# Designing a minibinder for a molybdopterin synthase subunit

The target is the molybdopterin synthase sulfur carrier subunit from Scleractinia.

Target sequence: MEHVNNDSSEQVEVTVLFFAKSRELSEQRSAEIFIGKQLTGKDLISNIINNFPSLSGIQDSLVIAVNQNYIERDSLINFRGGEEVAVIPPISGG

Starting binder: QSRREKLRERYEDILTNPKFFKIVFATFKKIKDEEYEKTFADYIIAFAEEVGFDTSEIEKIRKNPKKNYKELYRIYKKIYKKYKKLNQ

Folding the sequences together gives this model.
Amino acid sequence: MEHVNNDSSEQVEVTVLFFAKSRELSEQRSAEIFIGKQLTGKDLISNIINNFPSLSGIQDSLVIAVNQNYIERDSLINFRGGEEVAVIPPISGG
Amino acid sequence: QSRREKLRERYEDILTNPKFFKIVFATFKKIKDEEYEKTFADYIIAFAEEVGFDTSEIEKIRKNPKKNYKELYRIYKKIYKKYKKLNQ
């Protein structure tokens, strides 16, 4: 059995949860995406925007949590697969 | 449309889902932004008002929401319990 084409070992699947404006823009409550095993918060946000371009207008204001833990944009994150990635737009009133 | 009504409508799916609220609450604890802290308390007050839950304790902690975050979370759970009963 060959291991030549196991590129999936470089990426893992995570569940993105969309709240409020991000749910409205993405038109769904959740989605699964494949991401690298090690990303900064900034890279994670970039990956999410690439998968859901309708969110680009709120990219600079998003708050991200991974498994209920807030992630700073400069933080380095190690993903195992199966994490919940919450996309939370700013709460500030309109 | 009052500011609190707009907040409630925008975040209803978070308020009525304790799993999602827990995620938002965790981010609240870590964000260093005074306006965000006050807005978050208004968020909980709006939920309380919708279900007829007394807001007097929330109003007291609204002035320092981060200092009282454990109490704020406990009050949310009580509001949600009342919400659940009303929507059976």
């Amino acid at each position: 059995m060959e291991h030549v084409n196991n590129d999936s070992s470089e990426q893992v699947e995570v569940t993105v949860l969309f709240f409020a404006k991000s749910r409205e823009l993405s038109e769904q409550r959740s989605a699964e995406i494949f991401i690298g095993k090690q990303l900064t918060g900034k890279d994670l946000i970039s990956n999410i925007i690439n998968n859901f371009p309708s969110l680009s207008g709120i990219q600079d204001s998003l708050v991200i949590a991974v498994n209920q833990n807030y992630i700073e944009r400069d933080s380095l994150i190690n993903f195992r697969g199966g994490e919940e990635v919450a996309v939370i737009p700013p709460i500030s009133g309109g | 449309q009052s500011r609190r009504e707009k907040l409630r409508e925008r975040y209803e799916d978070i308020l009525t889902n304790p799993k999602f609220f827990k995620i938002v609450f965790a981010t609240f604890k870590k964000i260093k932004d005074e306006e965000y802290e006050k807005t978050f308390a208004d968020y909980i007050i709006a939920f309380a008002e919708e279900v007829g839950f007394d807001t007097s304790e929330i109003e007291k902690i609204r002035k320092n929401p981060k200092k009282n975050y454990k109490e704020l979370y406990r009050i949310y759970k009580k509001i949600y319990k009342k919400y659940k009963k009303l929507n059976q």

All structures here are computed, and every effect on binding is a prediction from a model's assessment of the interface, not a measurement.

## 1. D13Y + I23L + A26H + Y36S

Binder D13 forms a salt bridge with target R23, I23 rests on target Q68, and A26 and Y36 graze target Q68 and I91, respectively. What do these swaps do?

The modelled interface deteriorates, and the starting binder remains the incumbent, the best design so far. No reliable pose emerges. Losing the salt bridge may matter, but the swaps cannot be judged separately.

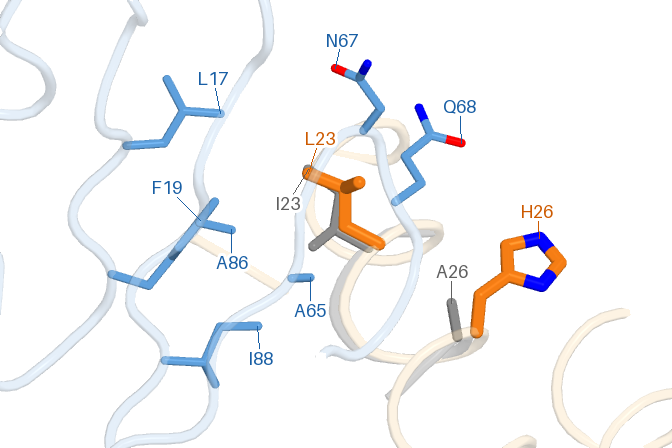
I23L and A26H overlaid on the earlier pose near target Q68, with old side chains gray, new ones orange and target residues blue. These views use one predicted model apiece and draw its polar contacts as dashes; the text counts only contacts that most of the models share.

## 2. K6R + F20Y

On the binder, K6 has no steady contact, while F20 packs against target F19. Is there room for a hydroxyl on that ring?

The modelled interface improves, making this the incumbent. Y20 keeps target F19, adds Q68, A86 and I88, and hydrogen-bonds to E84. Binder R6 only brushes target G94, and R3 now bonds to target G93's backbone. Tyrosine probably helps by combining aromatic packing with a polar anchor.

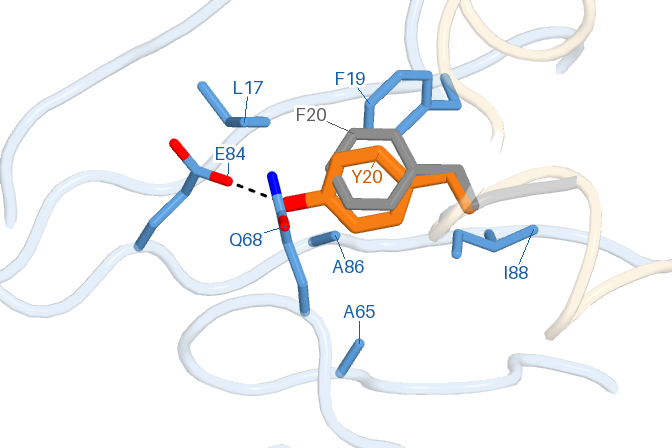
F20Y near target F19, Q68 and E84, with the old binder overlaid on the new pose.

## 3. R10E + Y20H + I23V

Binder R10 touches target A20, R23 and E24, forming a salt bridge with the last. Y20 bonds to target E84, and I23 meets target Q68. How do a reversed charge and smaller side chains fare?

The modelled interface deteriorates, leaving no dependable pose. Glutamate could repel target E24, and histidine may fall short of E84.

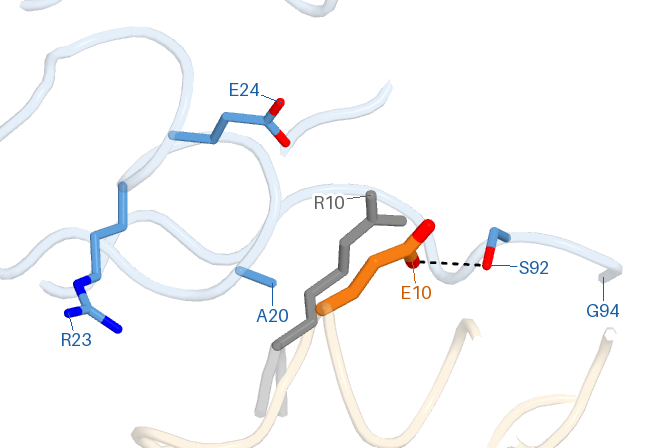
R10E beside target A20, R23 and E24.

## 4. Y11N + I23V

Binder Y11 lies against target A20 and bonds to the backbone of S92; I23 packs on target Q68. Can both positions be smaller?

They can: the modelled interface improves, and both swaps carry forward. N11 keeps the backbone bond and touches target I91, while V23 adds target A65. Binder Y36 settles on target P90, though R3 loses its bond. Compact side chains may let the helices seat better.

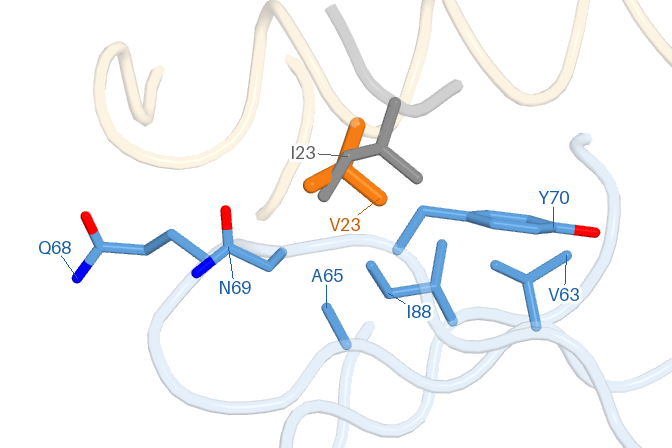
I23V near target A65 and Q68.

## 5. R10H + I14Y + F40Y

Binder R10 now spans target A20, K21 and E24 and hydrogen-bonds to S92 and the G94 backbone. I14 packs on target F19 and I88, and F40 on target I91. Do polar rings suit these sites?

The modelled interface deteriorates sharply, and the binder's placement becomes uncertain. Histidine lacks arginine's reach and dependable charge, and the tyrosines may crowd nonpolar contacts.

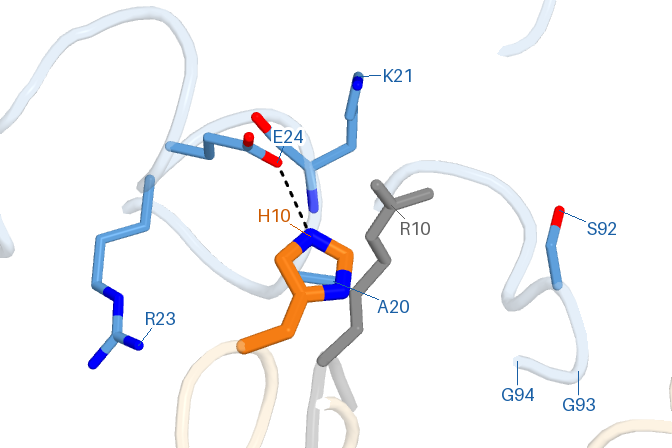
R10H among target K21, E24, S92 and G94.

## 6. R10E + Y20H + T27V

Binder R10 and Y20 pair with target E24 and E84, respectively, while T27 sits on target V63. What happens with a more hydrophobic position 27 in this combination?

A large deterioration of the modelled interface follows, without a trustworthy pose. The swaps shared with design 3 are the likelier culprits, so this says little about valine.

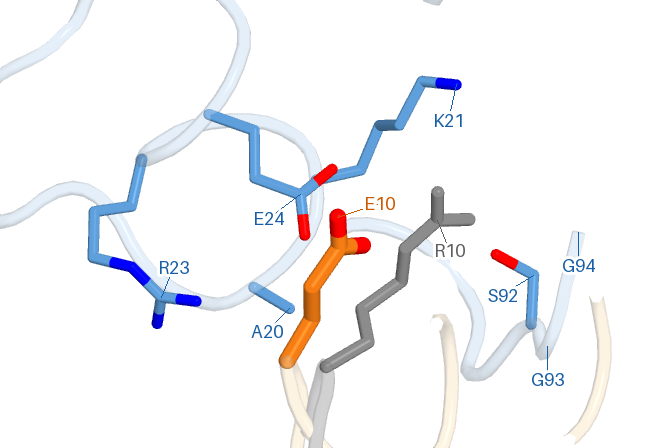
R10E overlaid on the earlier pose near target K21 and E24.

## 7. R10L + N11K

Binder R10 links target E24 to the target's tail, where N11 touches I91 and bonds to the S92 backbone. Can the positive charge move one position along?

The modelled interface deteriorates badly. L10 packs on target F19 and I91, K11 finds no steady partner, and binder E9 ends up near the like-charged target E24. The new packing apparently cannot replace the polar network.

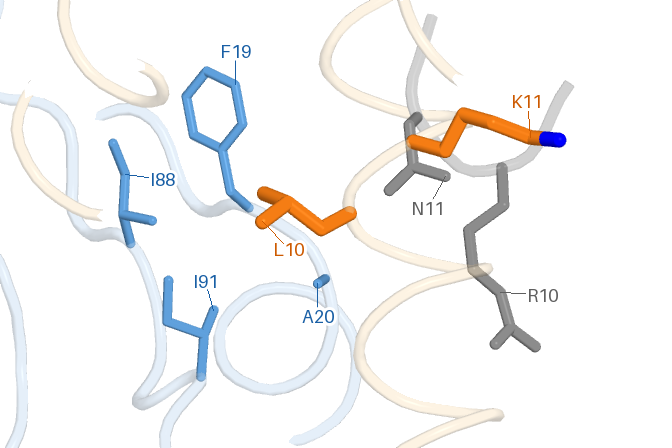
R10L and N11K near target F19 and I91, with the old binder overlaid on the new pose.

## 8. L7F + N17R + Y20H + T39V

Binder L7 covers target S92 and G93, N17 grazes target F19, Y20 bonds to target E84, and T39 touches target I91. How does this reshaping fare?

The modelled interface deteriorates greatly, and no pose is convincing. Y20H is a recurring suspect, though never tested alone.

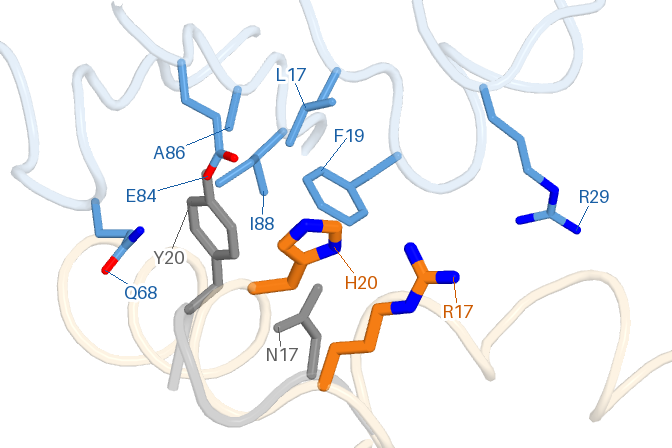
Y20H and N17R overlaid on the earlier pose near target F19, R29 and E84.

## 9. R6M + R10K + T39A

Binder R6 skims target G93, R10 connects target E24, S92 and G94, and T39 meets target I91. Is a positive charge enough at position 10?

Not in this combination: the modelled interface deteriorates steeply. K10 only grazes target A20, M6 has no lasting contact, and A39 shifts to target S92. Binder L7 and N11 also lose tail contacts. Lysine probably cannot reproduce the hydrogen bonds of arginine's branched tip.

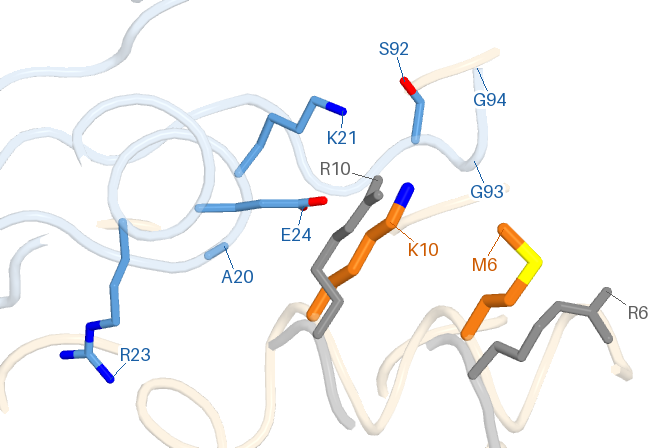
R10K and R6M near target E24, S92 and G93.

## 10. V23T + F40Y

Binder V23 packs on target A65 and Q68, and F40 on target I91. Does each site welcome a hydroxyl?

The modelled interface suffers a large deterioration. T23 leaves target A65, bonds to the Q68 backbone and touches Y70 and I88, while Y40 stays on target I91. The contacts don't explain the drop, though burying hydroxyls can be costly.

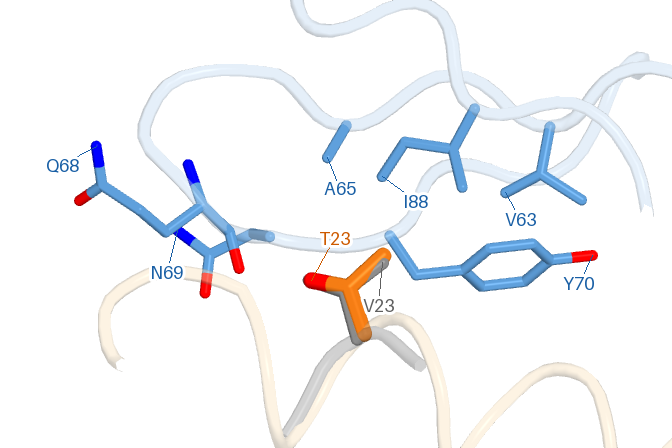
V23T near target A65, Q68 and Y70.

## 11. Y43L

Binder Y43 rests against target I91. Does that contact need a ring?

Evidently not, since the modelled interface improves and L43 joins the incumbent. Leucine still packs on target I91, which now also meets binder V24 and, through its backbone, Y36. Some peripheral contacts go, including binder Y36 on target P90. A smaller, nonpolar neighbor plausibly lets target I91 nestle in better.

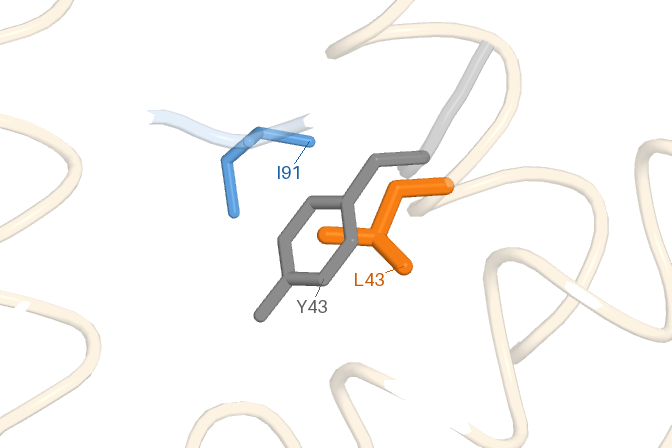
Y43L beside target I91.

## 12. L7F + Y20T + V23M

Binder L7 lies on target S92 and G93. Y20 covers target L17, F19, Q68 and A86 and bonds to E84, while V23 meets target A65, Q68 and I88. Can the bulk be redistributed?

The modelled interface deteriorates severely. F7 keeps leucine's contacts, but T20 retains only target F19. M23 reaches target F19, Q68 and A86, yet seemingly cannot make up for the missing ring and hydrogen bond.

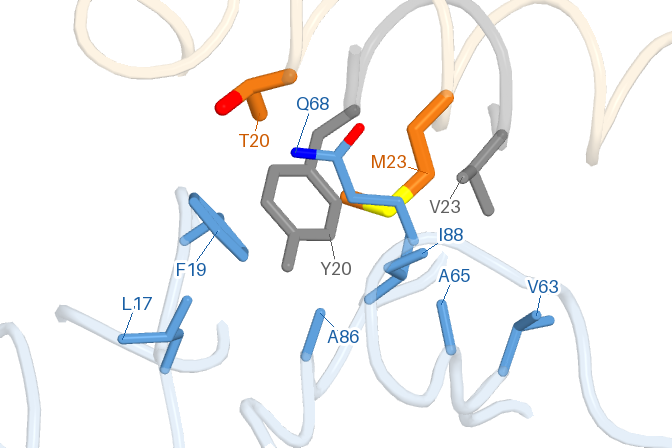
V23M and Y20T near target F19, Q68 and A86.

## 13. E9R + D13E

Binder E9 grazes target R23. D13 forms a salt bridge with that arginine, packs on target F19 and bonds to the A20 backbone. What does a longer acid bring?

The modelled interface deteriorates. E13 pairs with both target R23 and R29 but loses the backbone bond, which may be worth more than another exposed salt bridge. Binder R9 also places a positive charge near target R23.

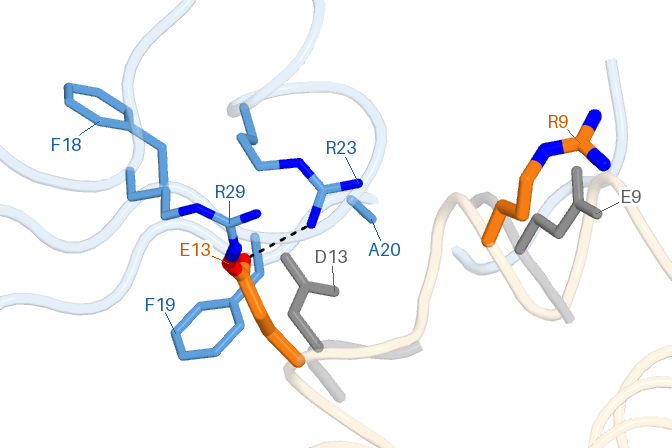
D13E and E9R near target A20, R23 and R29.

## 14. V23P

Binder V23, in the second helix, touches target A65, Q68 and I88. Can proline, similar in size, stand in?

No, the modelled interface deteriorates dramatically. P23 still meets target A65 and Q68, though not I88. Proline lacks the backbone hydrogen a helix needs, so it probably distorts this one.

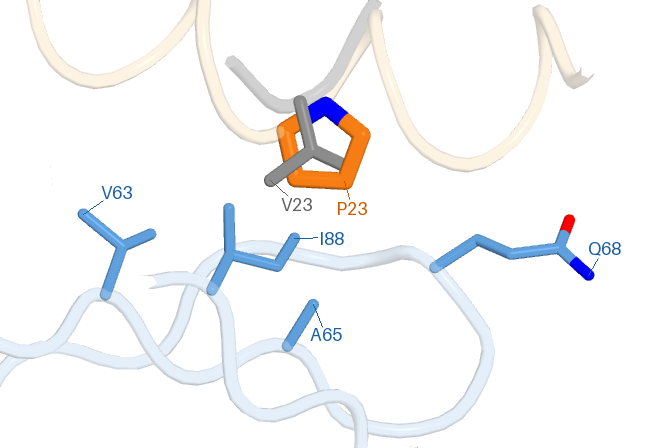
V23P near target A65, Q68 and I88.

## 15. R3Y + I14L + T27V

Binder R3 has no steady partner, I14 packs on target F19, and T27 lies on target V63 and Y70. What comes of these swaps together?

The modelled interface improves, and the incumbent takes them all. L14 adds target I88, V27 keeps threonine's partners, and Y3 brushes target G93. Better hydrophobic matching is plausible, although no swap is isolated.

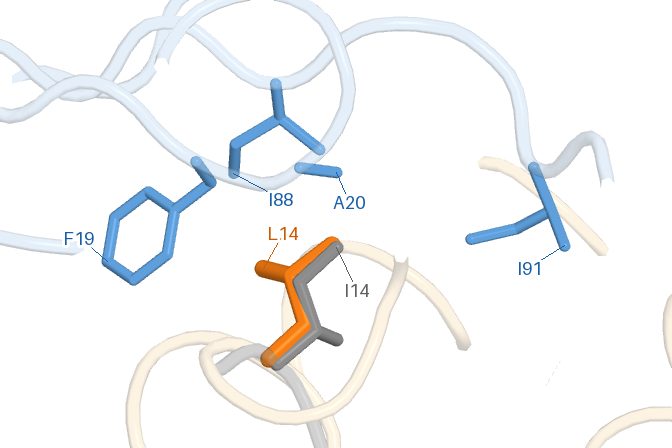
I14L near target F19 and I88.

## 16. T39N + F53I

Binder T39 packs on target I91, while F53, in a loop, makes no steady target contact. How does this pair fare?

The modelled interface deteriorates heavily. N39 keeps target I91 and bonds to its backbone, but binder N11 and V24 stop packing on it, and R10 loses target S92. I53 stays off the target, so any harm it does is presumably through the binder's fold.

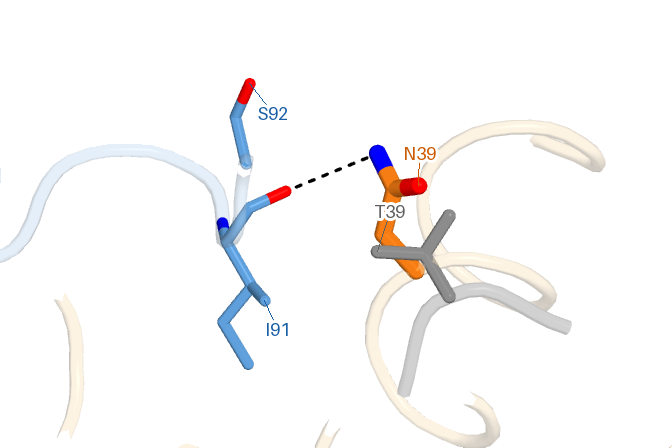
T39N beside target I91 and S92.

## 17. F28Y + T39N + Y69F

Binder T39 touches target I91; neither F28 nor Y69 has a steady target partner. Does asparagine behave differently in this company?

This time the modelled interface improves, giving a new incumbent. Y28 and N39 both pack on target I91 and bond to its backbone, while F69 remains off the interface. Securing that backbone may outweigh the tail contacts that binder R10 and N11 lose. The contrast casts suspicion on F53I in design 16, without proving it responsible.

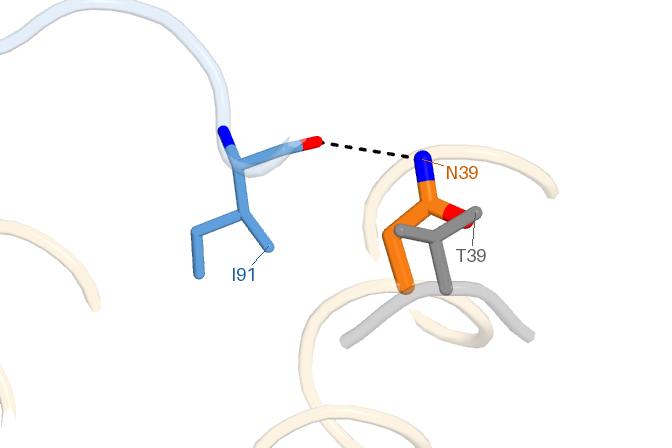
T39N against target I91.

## 18. R10K + Y20H + Y28W

Binder R10 bridges target E24 and G94, Y20 bonds to target E84, and Y28 holds target I91's backbone. Will chemically related replacements serve?

The modelled interface deteriorates substantially. K10 keeps the salt bridge but not the G94 bond, H20 loses target L17 and E84, and W28 has no steady contact. Exact hydrogen-bond geometry seems to matter more than family resemblance.

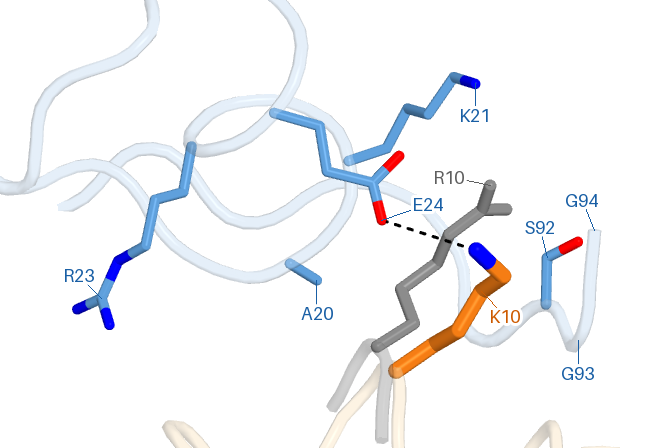
R10K near target E24, G93 and G94.

## 19. L15F + I31K + E37M + Y73W

None of these binder residues steadily touches the target. Can swapping them matter?

Yes: the modelled interface improves, and all are kept. K31 hydrogen-bonds to target Y70, while the others stay out of contact. Binder R10 and N11 bond to target S92 again, although some packing on target I91 is lost. The new bonds may explain the gain, or the other swaps may adjust the fold.

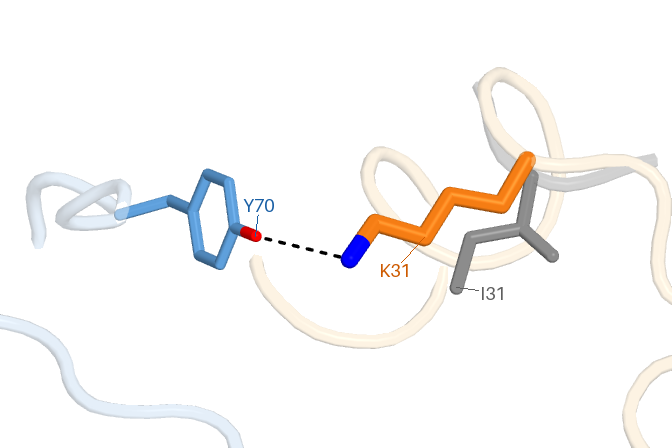
I31K beside target Y70.

## What this target wants

Design 19 is the overall best, with a confidently predicted interface far better than the starting one.

Final binder: QSYRERLRERNEDLFTNPKYFKVVFAVYKKKKDEEYMKNFADLIIAFAEEVGFDTSEIEKIRKNPKKNFKELWRIYKKIYKKYKKLNQ

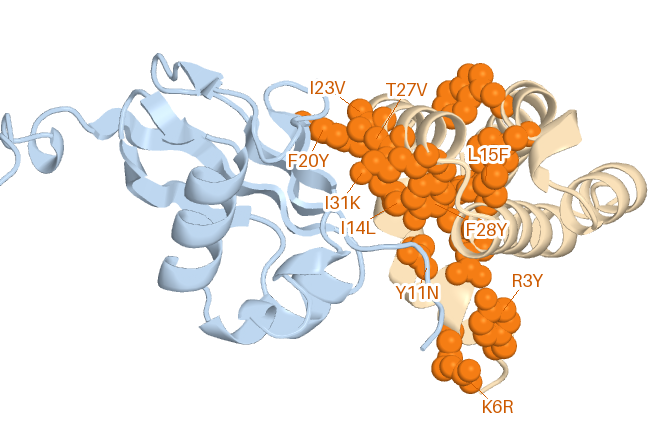
The final complex, with the target pale blue, the binder pale orange and side chains that differ from the start as orange spheres.

The predictions favor arginine at binder position 10, linking target E24 to S92 and G94, and tyrosine at 20, packing around target F19 while bonding to E84. Every replacement of that arginine or tyrosine fares worse, though always alongside other swaps. Aspartate at binder 13 suits target R23 and the A20 backbone.

They also favor modest hydrophobic side chains: binder L14 on target F19 and I88, V23 and V27 along target V63, Q68 and Y70, and L43 beside F40 on target I91. The target's tail appears to want hydrogen-bond donors for its backbone, supplied by binder N11, Y28 and N39.

The models argue against proline at binder 23 and, less conclusively, against an acid at 10, tyrosine at 40 and trading backbone hydrogen bonds for exposed salt bridges.